Nanobody changes at the surface of a DnaA-type domain

The nanobody covers several helical segments and neighbouring loops of its target, a chromosomal replication initiator DnaA C-terminal domain-containing protein from Bacteroidota. This surface mixes hydrophobic patches with acidic and basic side chains. All structures and binding outcomes here are computed, not measured.

Target: MESLNSQSKPERATISNYLTLQKNLDEVIGKIGLCRTIELVKSFIDNSSIGVNETEKFKLIATYIIAQTIRSFDLKEDDFYTSKIREYRDARMACFHLLKRYTDCSYAKIGEAFEQKKRNILYFCQKCDEMLSIPDFYPVFTSRYKRVEDQVLLFISKLP

Starting nanobody: QVQLQESGGGLVQAGGSLRLSCAASGNTSRILIMGWYRQAPGKEREFVASIIKVGYANYADSVKGRFTISRDNAKNTVYLQMNSLKPEDTAVYYCAVRKLKDTIDFDFDEYWGQGTQVTVSS

Computed backbone of the complex, before any changes:
Amino acid sequence: MESLNSQSKPERATISNYLTLQKNLDEVIGKIGLCRTIELVKSFIDNSSIGVNETEKFKLIATYIIAQTIRSFDLKEDDFYTSKIREYRDARMACFHLLKRYTDCSYAKIGEAFEQKKRNILYFCQKCDEMLSIPDFYPVFTSRYKRVEDQVLLFISKLP
Amino acid sequence: QVQLQESGGGLVQAGGSLRLSCAASGNTSRILIMGWYRQAPGKEREFVASIIKVGYANYADSVKGRFTISRDNAKNTVYLQMNSLKPEDTAVYYCAVRKLKDTIDFDFDEYWGQGTQVTVSS
């Protein structure tokens, strides 16, 4: 089952992309000098906390995962958070698992976003892992999960 | 224990715009879902739009493309931008929030505002 890992995007920078990066760096060096360019890059690396972009990226991914899960599990949007029917509970569990797998967020951060305790997110992710480990017992869930996962991987591959 | 204050209603001509606001106060911890419902005279209250903390929004078919819901989590405030208003949008608009109980399941307490009148003249 290699499809779950096909999302990993190797750094396949084409020669064109590498040359473009090198050209841009040379231009910055020409404008502000090598030392300041190094400081700028280091500051950019250290200052990832200015990543309002990172918070917005999480919201985009979460919104997409929710939408695709509702679609793949054939659910009514109005009932997604409130229904206690098995398919709705499974769908929410799949959402949390996909969020954990495809964002760099901790269980606590995911919990904060959904007003759920860290422990609850962990429980949902562990339960999902159990079900996916025995797909013959959970063929419908596994099929629906994989359908969402394929869409999530495609979506993430298109993000900047 | 959650109080909701709606504002922004009023009278507007068809084709016009209004923006509704609803601020939640009191014990506002664990509010996951904020939304808008409306009730026209002689009709049942109907869903308009809802939004969860991460920004996923859901709309009734009758308002898709015309209405936009948003929320400011720091202010516990939900907004409804209503564009291209039609006389059939005339209703009392209610703010509603769903607050998660202290349980592992998705179990909610619901809180409702008193409503704000929106009237769209033809």

Numbering is sequential along each chain, not by an antibody scheme. Initially, the binder's CDR1 lies against target Tyr81 and Glu115, CDR2 reaches the helical surface around Ala62 and Glu77, and CDR3 spans the loops. Each step modifies the working design, the best so far.

1. For R30G/V54P/L100R, the prediction is much weaker binding than the starting design. Binder Arg30 had hydrogen-bonded to the backbone of target Glu115, Leu100 had rested against that glutamate, and Val54 against target Ala62 and Ala113. The variant cannot be placed reliably, and no single change can be blamed.

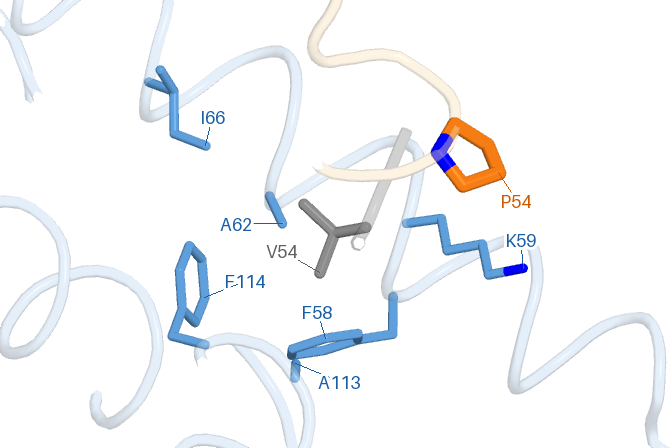
V54P laid onto the earlier pose near target Ala62 and Ala113, with the old side chain gray, the new orange and target residues blue. The close-ups each come from a single predicted structure, whose polar contacts are dashed; a bond that most other predictions lack is treated as absent in the text.

2. Swap in R30L/I33L/V54G and the nanobody ends up a far weaker predicted binder. No dependable arrangement emerges. Leucine cannot reproduce binder Arg30's side-chain hydrogen bond, and glycine leaves nothing to cover target Ala62 and Ala113. Either could matter, as could reshaping binder Ile33 against target Tyr81.

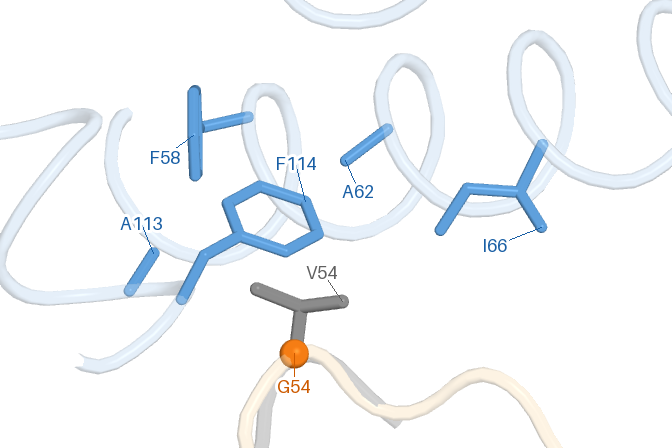
V54G on the earlier pose, beside target Ala62, Ile66 and Ala113.

3. The I52T/L100T/F106L variant is one to drop, with much worse modelled binding. Its placement is uncertain. It trims hydrophobic binder side chains that met the target: Ile52 at Tyr81, Leu100 at Glu115, and Phe106 at Tyr81, Arg92, Phe96 and Gln116. The combined loss of packing is a plausible cause.

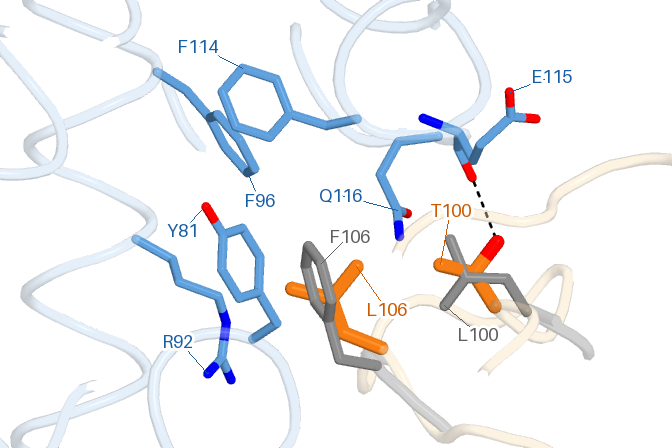
F106L/L100T among target Tyr81, Arg92, Phe96 and Glu115.

4. The F106P variant is expected to keep roughly the working design's affinity. Proline retains contact with target Arg92 and trades the ring's other partners for Thr82 and Lys84. Binder Leu32 gains target Tyr81 as binder Phe108 loses it. Such rearrangement may compensate for the missing ring, but the starting design stays.

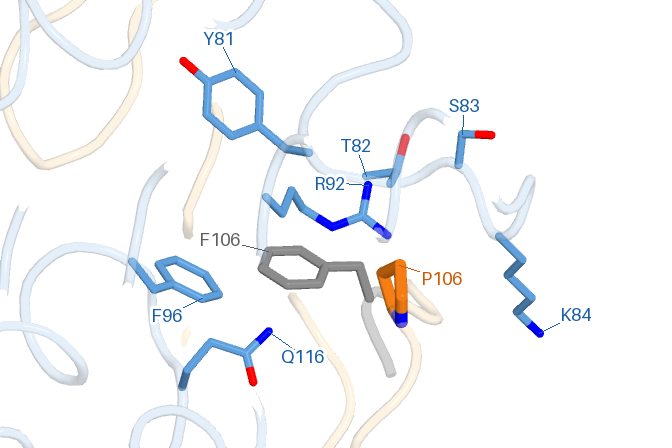
F106P with target Thr82, Lys84, Arg92 and Phe96.

5. It seems from the prediction that L100F binds more strongly, and it becomes the working design. This CDR3 position still touches target Glu115 and now reaches Thr82. Target Tyr81 gains binder Leu32 but loses Phe106 and Phe108, and Phe106 picks up target Phe124. The benefit may come from spanning both target loops or from the surrounding repacking.

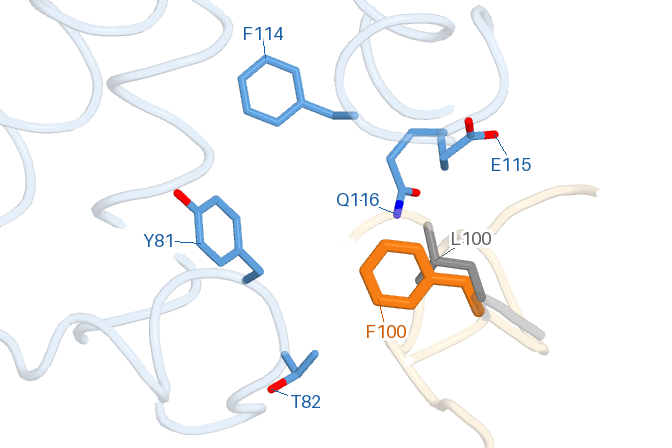
L100F with target Thr82 and Glu115.

6. With A57E/N58K/F100L, predicted binding is greatly weakened, leaving no trustworthy geometry. Binder Ala57 had grazed target Glu77 and binder Asn58 had leaned on it, so a glutamate at 57 might be repelled. The variant also undoes the previous gain, and these effects cannot be separated.

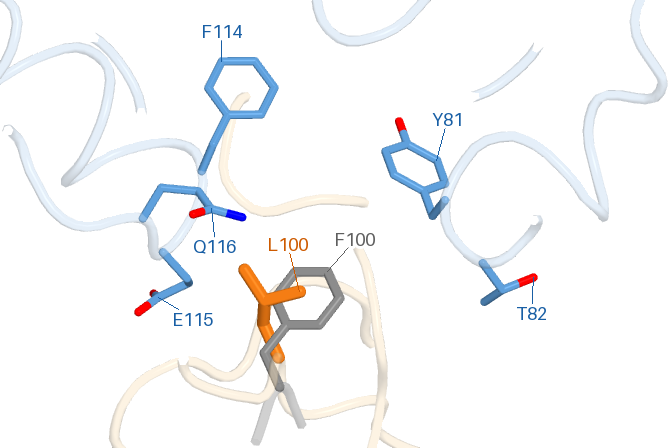
F100L near target Tyr81, Thr82 and Glu115.

7. Swap in F100V/E110Y and modelled binding ends up much like that of the working design, which stays. Valine keeps target Glu115 but loses Thr82, which the binder's new Tyr110 only brushes. Binder Phe108 regains target Tyr81. In this combination, a ring at 100 appears dispensable.

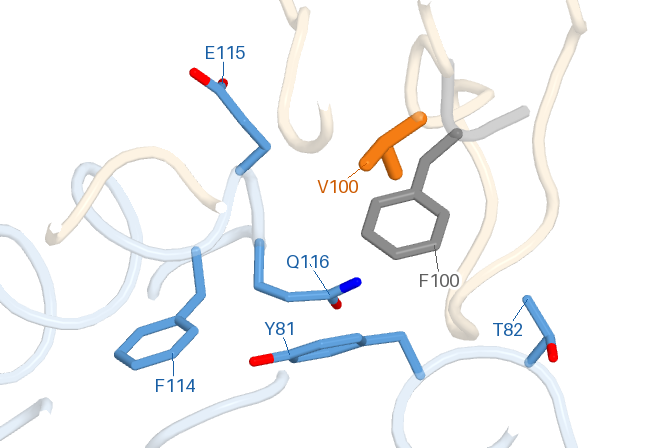
F100V beside target Thr82 and Glu115.

8. The I33L/V54I/Y56K variant is a keeper, predicted to bind better, and becomes the working design. In CDR2, Lys56 replaces tyrosine's hydrogen bond to target Glu77 with a salt bridge, while still lying along target Thr63, Ile66 and Ala67. Binder Ile54 brings a larger side chain to target Ala62 and Ala113, and Leu33 keeps target Tyr81. Charge pairing and fuller packing are both reasonable explanations, though neither is isolated.

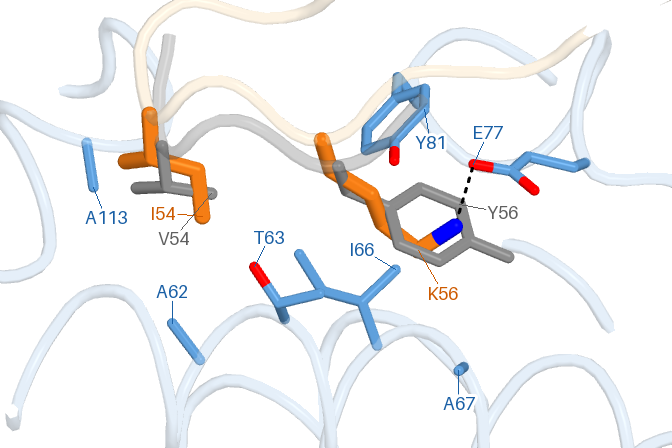
Y56K/V54I with target Ala62, Ile66, Glu77 and Ala113.

9. The D102G variant is expected to lose much of its affinity. In the working design, CDR3 Asp102 forms a salt bridge with target Lys117. Glycine removes the charge and may loosen the loop, either of which could explain why the variant finds no settled position.

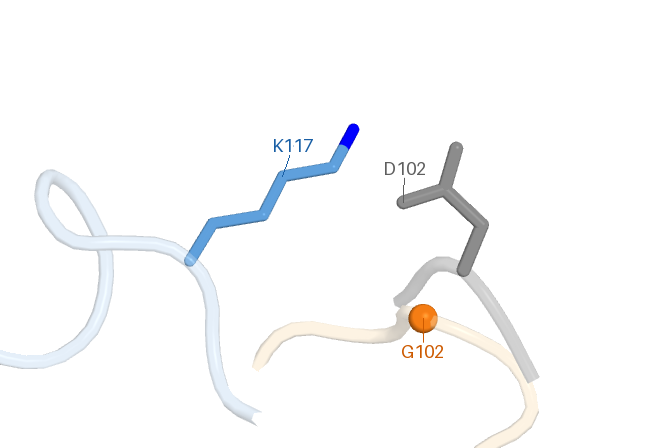
D102G on the earlier pose, beside target Lys117.

10. It seems that K53F/A57G binds far less strongly in the model, and its contacts cannot be read reliably. Binder Lys53 had hydrogen-bonded to the backbone of target Glu112 and paired with Glu115. Phenylalanine can do neither, although added CDR2 flexibility from glycine may contribute.

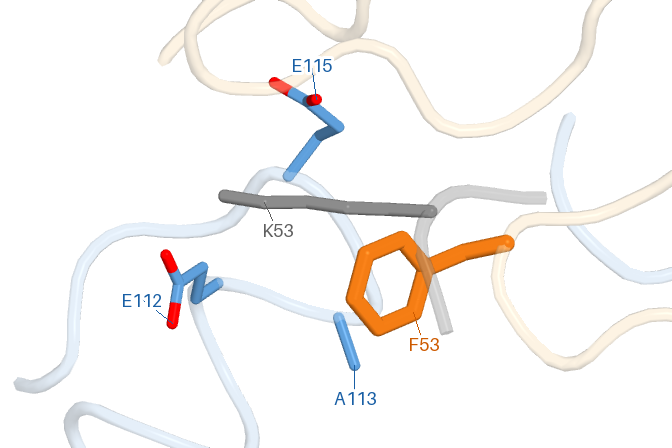
K53F with target Glu112, Ala113 and Glu115.

11. For R30K/R98K, predicted binding is essentially unchanged, and neither change is kept. Binder Lys30 skims target Glu115, as arginine does at this stage. Lys98 gives up arginine's hydrogen bonds to target Thr82 and the Asp78 backbone, while binder Ile104 gains packing against target Asn120 and Tyr123, perhaps offsetting the loss.

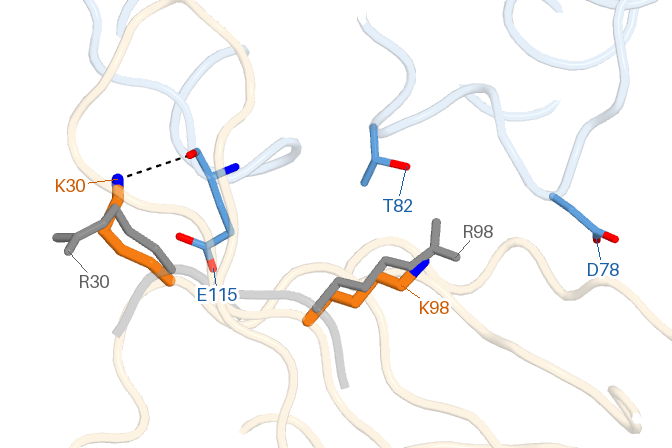
R98K/R30K with target Asp78, Thr82 and Glu115.

12. Swap in F100A/F108W and the nanobody ends up a stronger predicted binder, the new working design. Ala100 hardly reaches target Glu115, but Trp108 now covers both Thr82 and Glu115, as Phe100 did. Binder Arg30 gains a salt bridge to Glu115, and framework Tyr37 a hydrogen bond to target Asp78. Shrinking one CDR3 side chain may make room for the other, though they are tested only together.

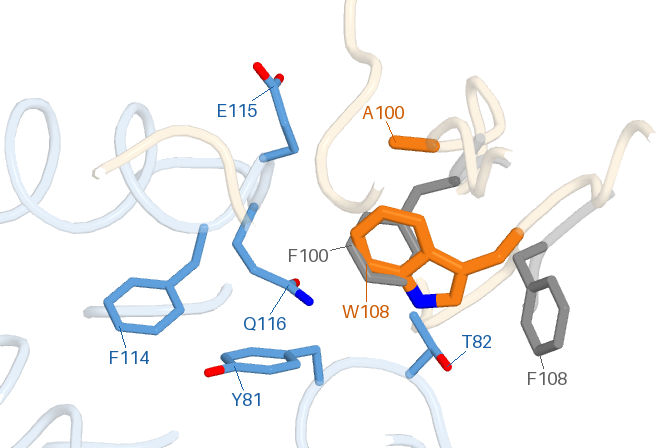
F108W/F100A with target Tyr81, Thr82 and Glu115.

13. The D105Q variant is dropped, with far worse computed binding and no reliable placement. Binder Asp105, in CDR3, has no persistent target partner, so the contacts do not explain this. An effect on loop shape or overall charge is only a guess.

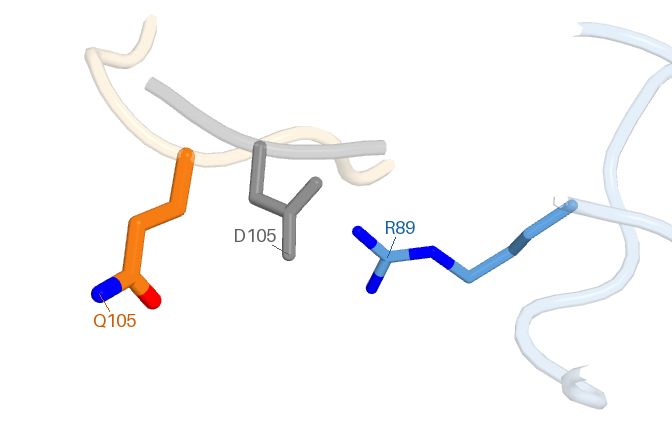
D105Q on the earlier pose, with target Arg89.

14. The K53I variant is predicted to lose affinity sharply, and yields no convincing complex. Isoleucine cannot supply binder Lys53's hydrogen bond to the target Glu112 backbone or its salt bridge with Glu115. Made alone, this change supports the inference from step 10 that a hydrophobic residue suits this site poorly.

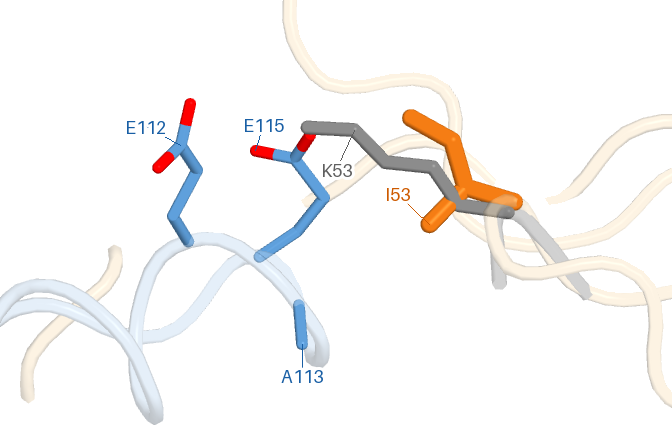
K53I on the earlier pose, near target Glu112 and Glu115.

15. It seems from the prediction that R30Q/N58Q/R98K binds much less strongly. Its arrangement is unresolved. By now binder Arg30 pairs with target Glu115, and Arg98 with target Asp78 while also hydrogen-bonding to Thr82. R98K is tolerated in step 11, but in a different background and with position 30 still positive. Lengthening binder Asn58 beside target Glu77 could also hurt.

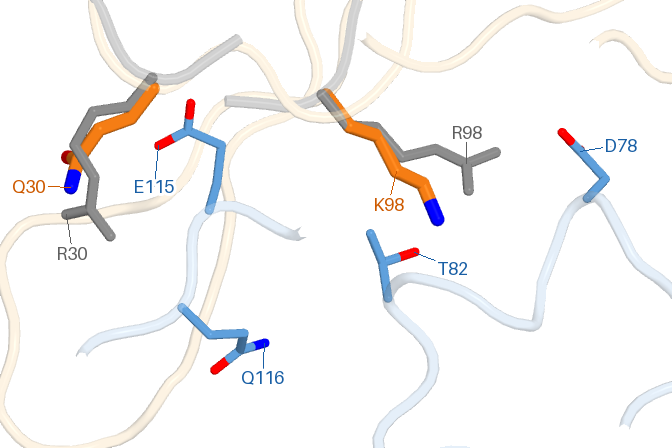
R30Q/R98K on the earlier pose, with target Asp78, Thr82 and Glu115.

16. With K56W, computed binding is severely weakened, and no clear docking remains. Tryptophan forfeits binder Lys56's salt bridge to target Glu77. Since uncharged tyrosine fits here in the starting design, charge is probably not the whole story, and the larger ring may crowd target Thr63 and Ile66.

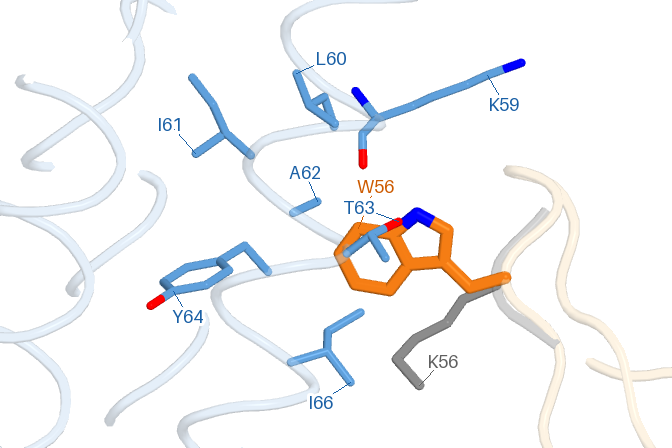
K56W on the earlier pose, beside target Ala62, Thr63 and Ile66.

17. Swap in L33F and predicted binding ends up about the same, so leucine stays. The CDR1 phenylalanine only glances off target Asp78 and Tyr81, whereas leucine sits against Tyr81. Binder Phe106 gains target Lys84, but the extra bulk brings no evident net benefit.

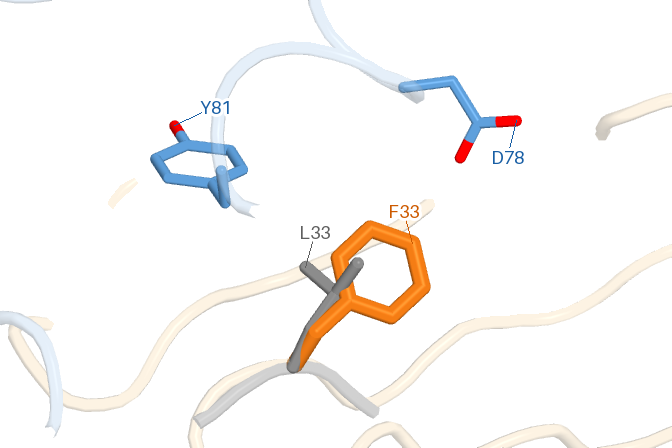
L33F with target Asp78 and Tyr81.

The best design overall comes from step 12. It carries I33L/V54I/Y56K/L100A/F108W relative to the start and is predicted to bind far better, through a confidently modelled interface.

Final nanobody: QVQLQESGGGLVQAGGSLRLSCAASGNTSRILLMGWYRQAPGKEREFVASIIKIGKANYADSVKGRFTISRDNAKNTVYLQMNSLKPEDTAVYYCAVRKAKDTIDFDWDEYWGQGTQVTVSS

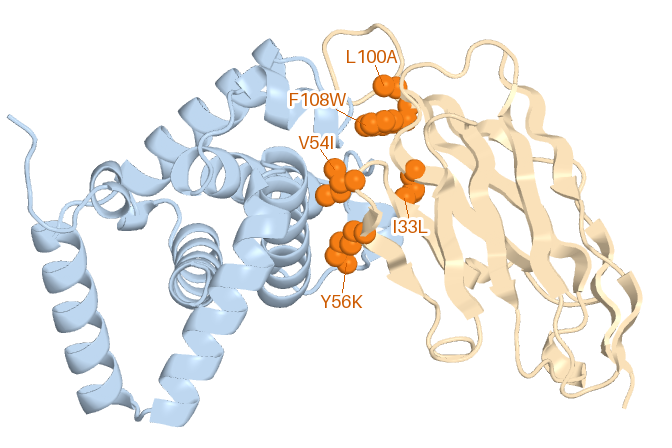
The final complex, with the target pale blue, the binder pale orange and side chains that differ from the start as orange spheres.

The predictions favor a binder that matches this target's charges locally. Binder Arg30 and Lys53 meet target Glu115, Lys56 meets Glu77, and Arg98 meets Asp78, while binder Asp102 and Asp107 answer target Lys117 and Lys84. Single changes argue most directly for keeping Lys53, Lys56 and Asp102, and also Asp105, whose role is unexplained.

Between these charges, they favor aliphatic side chains at binder positions 32, 33 and 52 around target Tyr81, and at 54 over target Ala62 and Ala113. They also favor a CDR3 aromatic spanning target Thr82 and Glu115, best supplied here by Trp108 together with Ala100. Binder position 106 tolerates proline in the starting background, and 33 tolerates phenylalanine in the final one. The changes to avoid, by these predictions, are hydrophobic residues at 53, tryptophan at 56, removing the aspartates at 102 or 105, and trimming several packing side chains at once.